# Mutations of a minibinder against Ferrimicrobium HisH

A loop lysine, hydrogen-bonded to the backbone of the starting minibinder, marked the site on HisH, a subunit of imidazole glycerol phosphate synthase from Ferrimicrobium. All structures and binding outcomes described here were computed rather than measured.

Target sequence: MDVAVLDYGIGNLGSLSNALSYLGHRAILVRDPSQLDGFERAILPGVGHFGACASRLREAGFESAIIQRVQAGQWLLGICVGMQLLFEGSDESGEPGLGILPGRVERMRPDVRLPEMQWNRLIIDEPRSMMFAAVPDDPWVYFVHSFAVRESVDAVAWEDYGTRYVAAVARGSLLGVQFHPEKSAHTGLNILASALTDEADSR

Starting binder (85 residues): HESDEDLDIQLAQLFENFDFSIDEAETLERILRAPGSEAGEVILKYLDAFDGDNPEDLKNSPYYRMLWLLYERLERSGSRRRRRR

That lysine, target Lys183, met the end of binder helix 1 and the following loop. Helix 1 also lay against target Arg113, Met117, Tyr142 and Val144, while helix 2 ran from target Tyr22 and His186 to Trp119 and Trp140. A script chose the mutations, all in the binder, and each mutant was built from and compared with the incumbent, the best design up to that point.

## 1. L11I, L28F, L32R, R33A

This mutant ranked lower than the starting design and could not be placed reliably on the target. Binder Leu11 had touched target Met117, Leu28 had grazed target Trp119, and Leu32 and Arg33 had rested against that tryptophan, with Arg33 also reaching target Trp140. Disturbing the cover over these aromatic rings may have been costly.

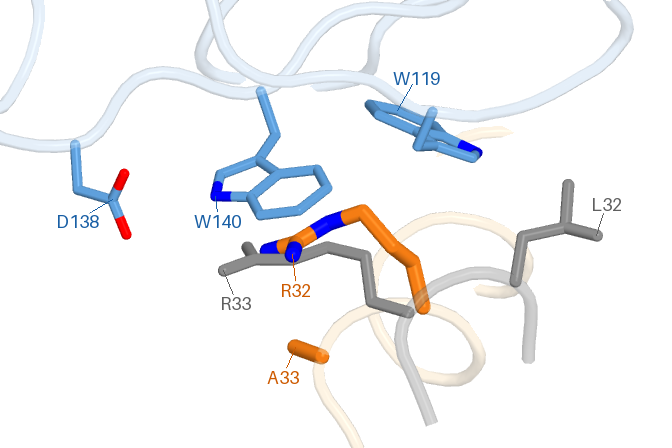
L32R and R33A are shown near target Trp119 and Trp140, with old side chains in gray, new ones in orange and target residues in blue. Throughout, dashed lines are the polar contacts of just the one model drawn; the text counts only contacts that most of the models share.

## 2. E16D, E26K

The pair underperformed in silico, and its binding mode was uncertain. Binder Glu16 had lain against target Val144, and Glu26 had hydrogen-bonded to target His186. Aspartate shortened the first side chain and lysine reversed the charge of the second, so either contact could have suffered.

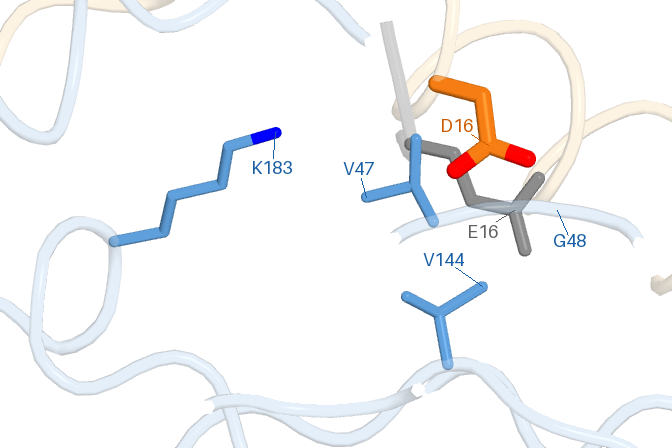
E16D is overlaid on the earlier pose, near target Val47, Val144 and Lys183.

## 3. F15Y, I22V, L32R

These mutations were predicted to be damaging, and no dependable complex emerged. Each altered a nonpolar contact: binder Phe15 with target Met117 and Tyr142, Ile22 with target Tyr22 and Leu189, and Leu32 with target Trp119. The added hydroxyl, lost methyl group and new charge could not be assessed separately.

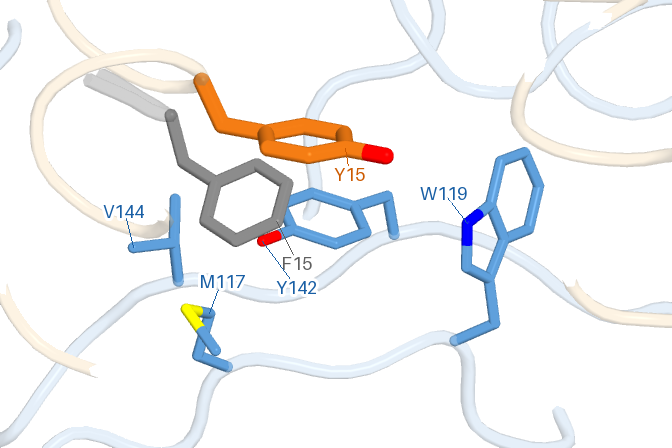
F15Y is shown beside target Met117, Trp119 and Tyr142.

## 4. D8K, N17A

The double mutant ranked worse, with its position on the target unresolved. In helix 1, binder Asp8 had formed a salt bridge with target Arg113, whereas Asn17 had only brushed the target. Lysine probably turned that attraction into repulsion.

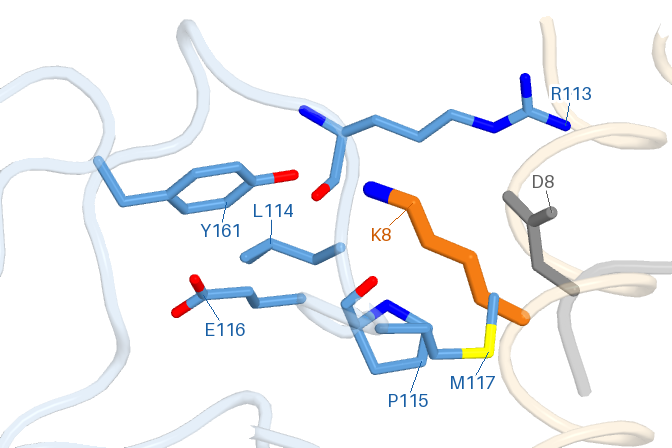
D8K is overlaid on the earlier pose, near target Arg113, Pro115 and Met117.

## 5. E16D, E29K

This combination was predicted to destabilize the complex and gave no trustworthy pose. Binder Glu16, beside target Val144, was again shortened, while Glu29 in helix 2, which had leaned on target Trp119, became positive. Both mutants carrying E16D had fallen behind, but each also carried a charge reversal.

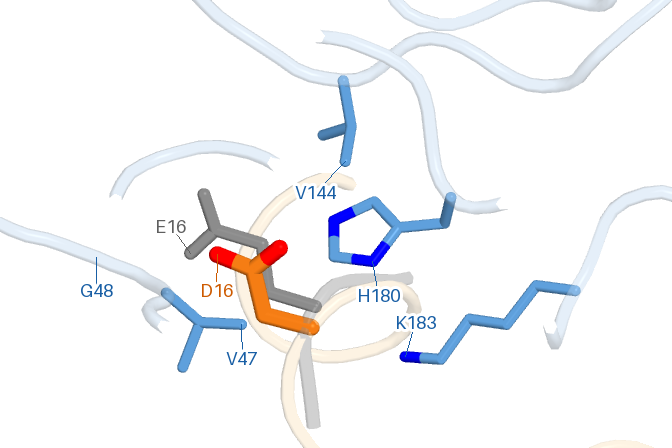
E16D is shown with target Val47, Gly48, Val144 and Lys183.

## 6. D8Y, F15M

This mutant outperformed the starting design in silico by a wide margin and became the incumbent. Where binder Asp8 had contacted only target Arg113, Tyr8 spread across target Arg113, Pro115 and Met117 and hydrogen-bonded to the Pro115 backbone. Binder Asp4 took over the salt bridge, and Met15 kept the contacts of Phe15. A broad ring with a polar tip seemed well suited to this partly nonpolar patch, although F15M may have shared in the gain.

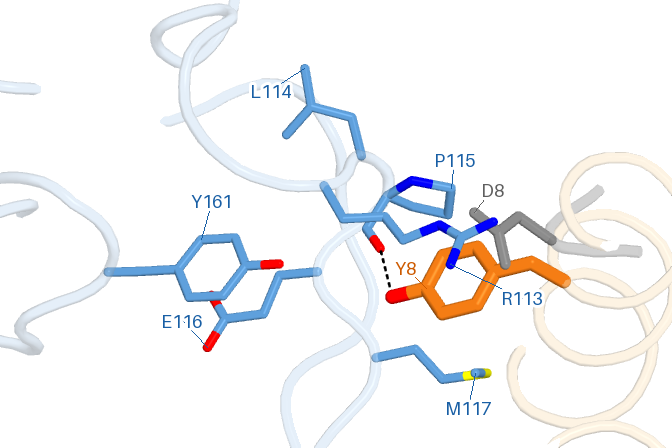
D8Y is shown against target Arg113, Pro115 and Met117.

## 7. Y8R, L11E, D19F, I22A

The mutant ranked far below the incumbent and could not be docked with confidence. Binder position 8 now presented a positive charge to target Arg113, and position 11 a negative one to nonpolar target Met117. Phe19 lacked the carboxylate that had bonded to target Gly14 and Ser15, and Ala22 offered less bulk to target Tyr22 and Leu189. Any of these could have contributed.

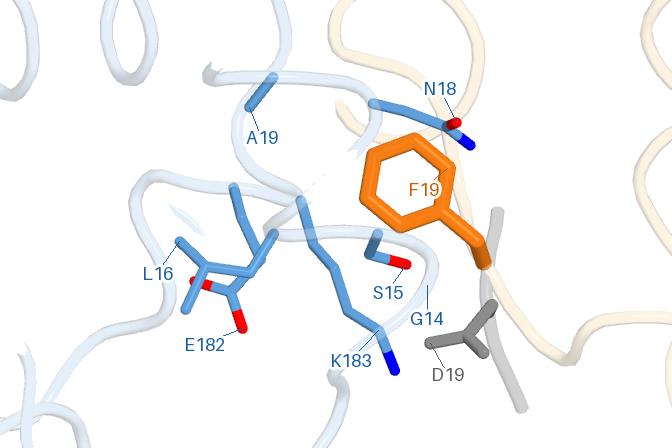
D19F is overlaid on the earlier pose, near target Gly14, Ser15 and Asn18.

## 8. E16M, I22V, E26D

Together these were predicted to be strongly damaging. Binder Met16 stayed against target Val144 but lost the glutamate's contact with target Val47 and its hydrogen bond to the Gly48 backbone. Binder Val22 still met target Tyr22 and Leu189, while the shorter Asp26 no longer bonded to target His186. The lost polar contacts were a possible, unproven cause.

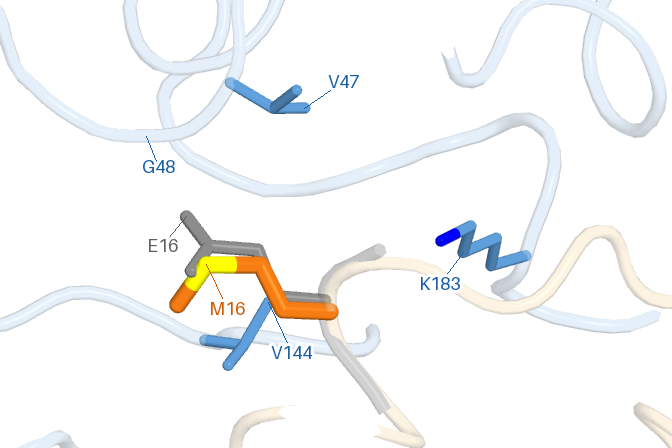
E16M is shown among target Val47, Gly48, Val144 and Lys183.

## 9. D19I, A25L

The pair underperformed badly in silico. Binder Asp19 had accepted hydrogen bonds from the backbone of target Gly14 and Ser15, at the start of a helix, and had also bonded to the Ser15 side chain. Ile19 merely touched Gly14, probably leaving those polar groups unsatisfied. In helix 2, binder Leu25 added target Lys183 to the alanine's contact with target Ala185, while binder Met15 shifted from target Met117 to Trp119.

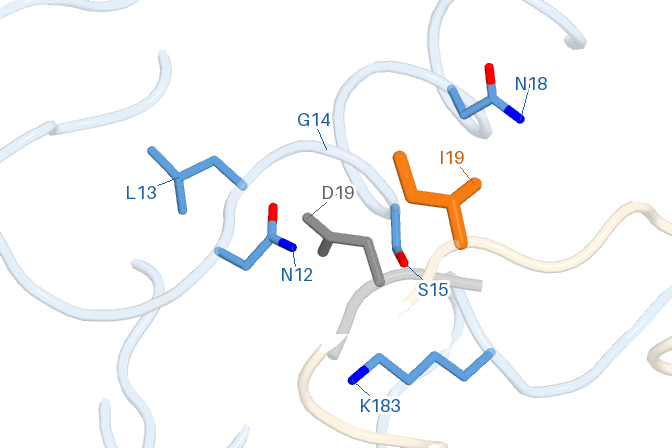
D19I is shown beside target Asn12, Gly14 and Ser15.

## 10. Y8D, E16Q

This mutant ranked much worse. Binder Asp8 recovered its salt bridge with target Arg113 but gave up both interactions with target Pro115, and binder Asp4 lost its own bridge. Binder Gln16 hydrogen-bonded to the backbone of target Val144 in place of Gly48. The result suggested that an acid was a poor substitute for the tyrosine, though E16Q was not tested alone.

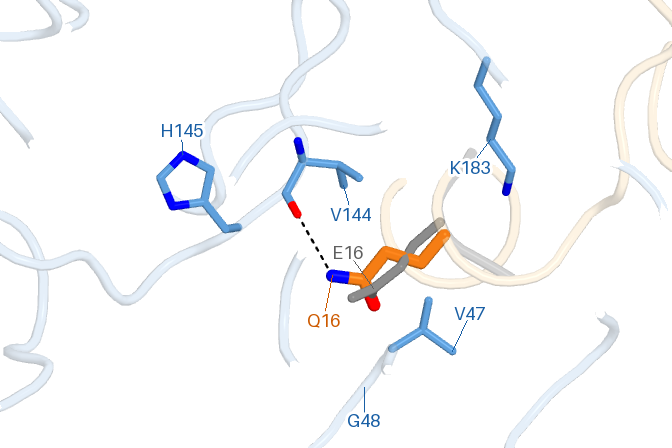
E16Q is shown near target Val47, Gly48 and Val144.

## 11. Y8V, E16T, E29K, R33N

These changes were predicted to destabilize the complex severely, leaving no credible pose. Binder Val8 had neither the reach nor the hydroxyl that tyrosine brought to target Pro115, and Thr16 offered a shorter side chain to target Val47 and Val144. E29K and R33N altered binder residues lying over target Trp119, so several patches were disturbed at once.

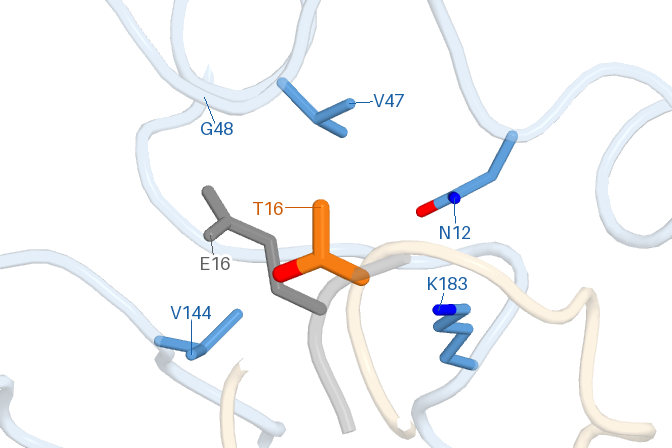
E16T is overlaid on the earlier pose, near target Val47, Gly48 and Val144.

## 12. A25L, E26D, W68M

The triple mutant ranked far lower. Binder Leu25 again reached target Lys183 and Ala185, Asp26 kept the hydrogen bond to target His186, and position 68 in helix 5 had no lasting target contact before or after. Elsewhere, binder Ala12 left target Pro115, Met15 left target Met117, and the Phe18 backbone released target Lys183. The local contacts did not explain the drop; losing the tryptophan may have affected the binder's fold.

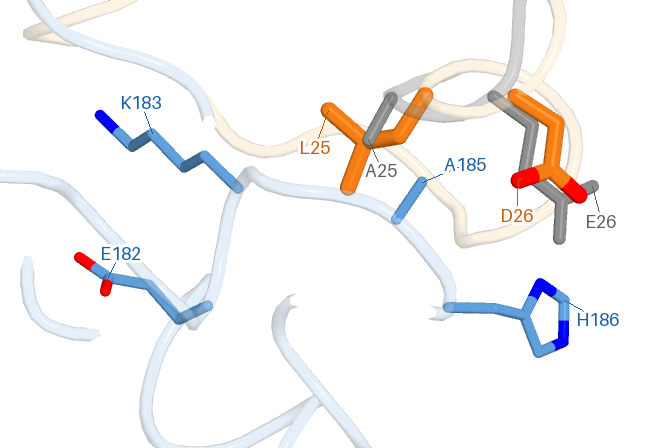
A25L and E26D are shown beside target Lys183, Ala185 and His186.

## 13. Y8E, D19H, F20Q, L28V

This set was predicted to be highly damaging, and its placement remained uncertain. It removed the binder's Tyr8 ring from target Pro115 and its Asp19 carboxylate from target Gly14 and Ser15. It also replaced binder Phe20, whose backbone had bonded to Ser15, and shortened Leu28 over target Trp119. Every replacement of Tyr8 or Asp19 had now ranked far worse, always alongside other mutations.

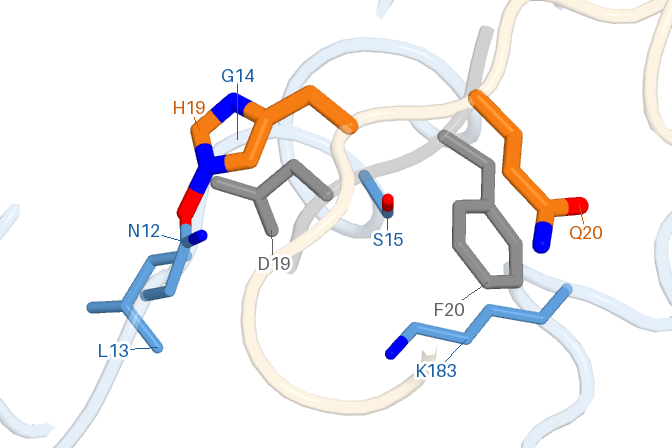
D19H and F20Q are shown near target Gly14, Ser15 and Lys183.

## 14. Q13D, F18G, A25L, L32D

The mutant ranked higher and became the incumbent. Binder Asp32 kept the leucine's contact with target Trp119, added target Gln118 and hydrogen-bonded to the Trp119 backbone, which a leucine side chain cannot do. In the binder loop, Gly18 bonded through its backbone to target Ser15 instead of Lys183. Binder Leu25 met target Lys183 and Ala185, and position 13 stayed off the interface.

Because A25L had also appeared in two much poorer mutants, its value may have depended on its companions. The new polar anchor and a more flexible loop were both plausible contributors.

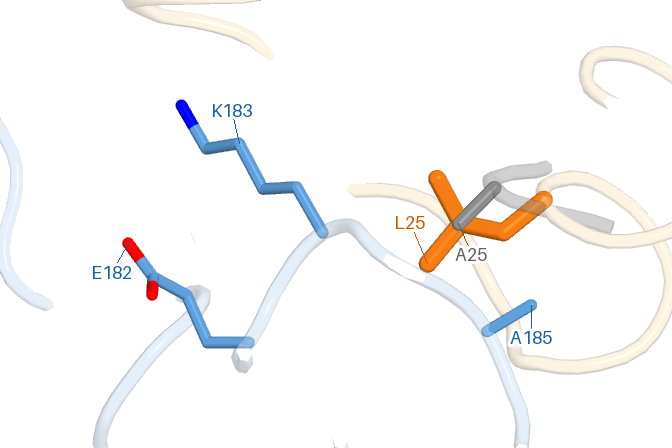
A25L is shown with target Glu182, Lys183 and Ala185.

## 15. E16M, S37E

These mutations were predicted to be tolerated, leaving the ranking about level and the incumbent in place. Binder Met16 lay against target Val47 and Val144 but lacked the glutamate's hydrogen bonds to target Gly48 and Lys183. Binder Asp4 lost its salt bridge, and position 37 in helix 3 made no persistent target contact. Nonpolar packing may have offset the polar losses.

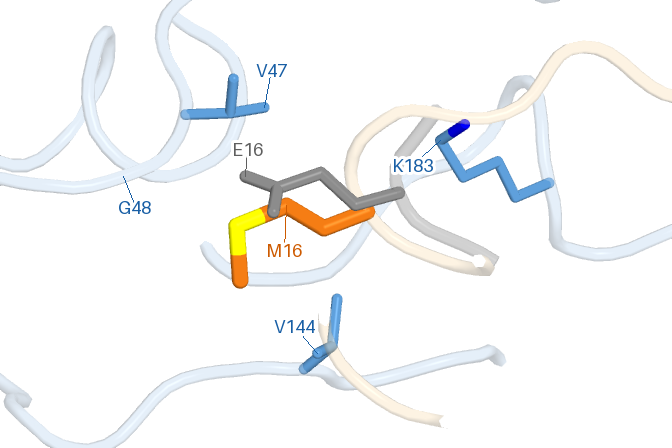
E16M is shown beside target Val47, Gly48 and Val144.

## 16. L11M, E16M, G40I

This combination was predicted to be advantageous and became the incumbent. Binder Met11 touched target Met117 as leucine had. Binder Met16 traded target Val47 and Gly48 for Val144, keeping its backbone bond to target Lys183, and Ile40 in helix 3 stayed clear of the target. Since E16M had not brought a gain in earlier combinations, a better fit of the flexible Met11 or a firmer helix 3 may have helped, but the contacts did not settle this.

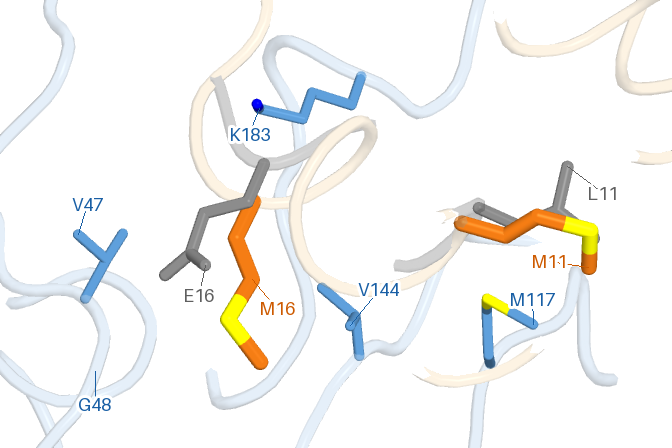
L11M and E16M are shown near target Met117, Val144 and Lys183.

## 17. I22V, E26D

The pair ranked about the same as the incumbent, which was retained. Binder Val22 kept target Tyr22 and Leu189 but lost His186, and Asp26 only skimmed that histidine, without the glutamate's hydrogen bond. These His186 contacts therefore seemed dispensable here. With E16M also present, the mutant carried all the mutations of mutant 8, whose steep fall apparently depended on the surrounding sequence.

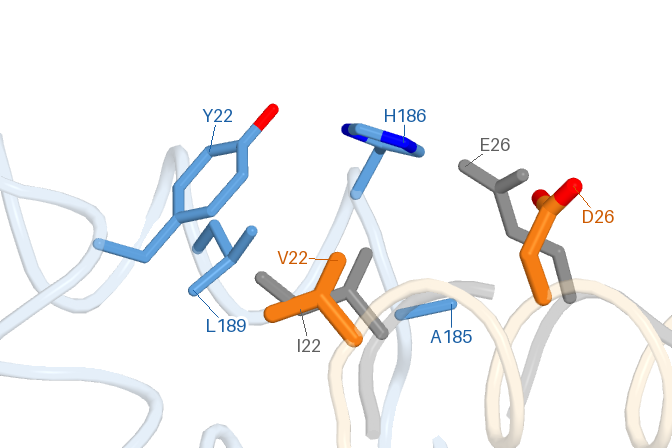
I22V and E26D are shown with target Tyr22, His186 and Leu189.

## 18. E26D, R85Q

This mutant was predicted to be roughly neutral and did not displace the incumbent. Binder Asp26 preserved the hydrogen bond to target His186, though with less packing than glutamate. Position 85, at the binder's C terminus, made no regular contact with the target in either form. Either acid appeared adequate beside the histidine.

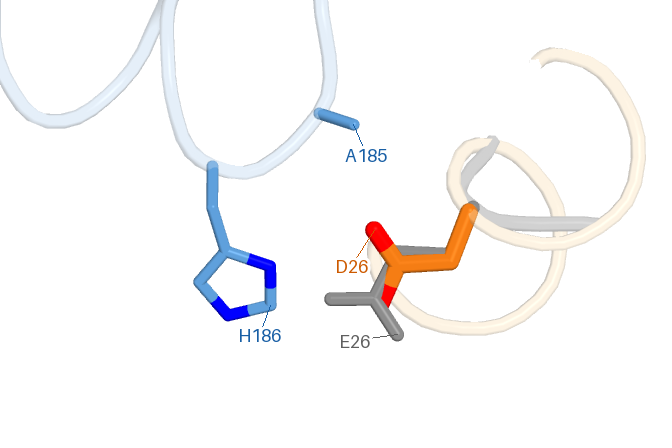
E26D is shown next to target Ala185 and His186.

## The resulting design

Mutant 16 was the best design overall, ranking far above the start with a confidently predicted interface. It carried D8Y and F15M from mutant 6; Q13D, F18G, A25L and L32D from mutant 14; and L11M, E16M and G40I.

Final sequence: HESDEDLYIQMADLMMNGDFSIDELETLERIDRAPGSEAIEVILKYLDAFDGDNPEDLKNSPYYRMLWLLYERLERSGSRRRRRR

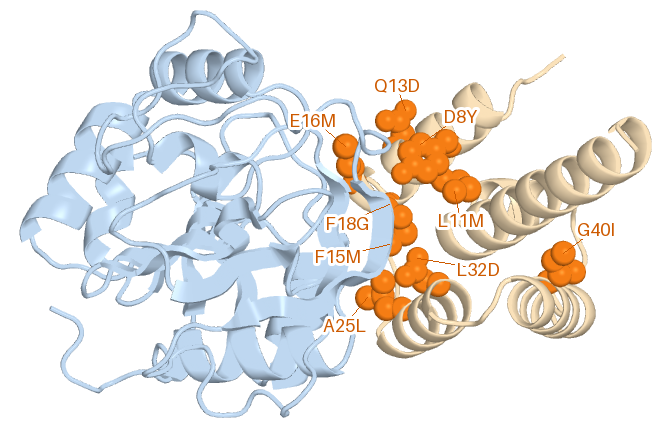
The whole final complex is shown with the target in pale blue, the binder in pale orange and side chains that differ from the start as orange spheres.

## What the predictions favor against HisH

Along binder helix 1, the predictions favored tyrosine at position 8, covering target Arg113, Pro115 and Met117 and bonding to the Pro115 backbone, with acids at 4 and 5 pairing with Arg113. Methionines at binder positions 11, 15 and 16 suited target Met117, Tyr142 and Val144, respectively. In the binder loop, Asp19 supplied a small acceptor for target Asn12, Gly14 and Ser15, while the backbone of binder Met15, Met16 and Gly18 engaged target Lys183.

Along binder helix 2, the models accepted isoleucine or valine at 22 against target Tyr22 and Leu189, leucine at 25 beside target Lys183 and Ala185, and either acid at 26 near target His186. Binder Leu28, Glu29 and Arg33 covered target Trp119, with Asp32 bonding to its backbone.

The predictions argued against charged or small residues at binder position 8 and against replacing Asp19. More tentatively, they disfavored short side chains at 16 and new positive charges at 26, 29 or 32. Every mutant combined several mutations, so these preferences remained inferences about individual positions.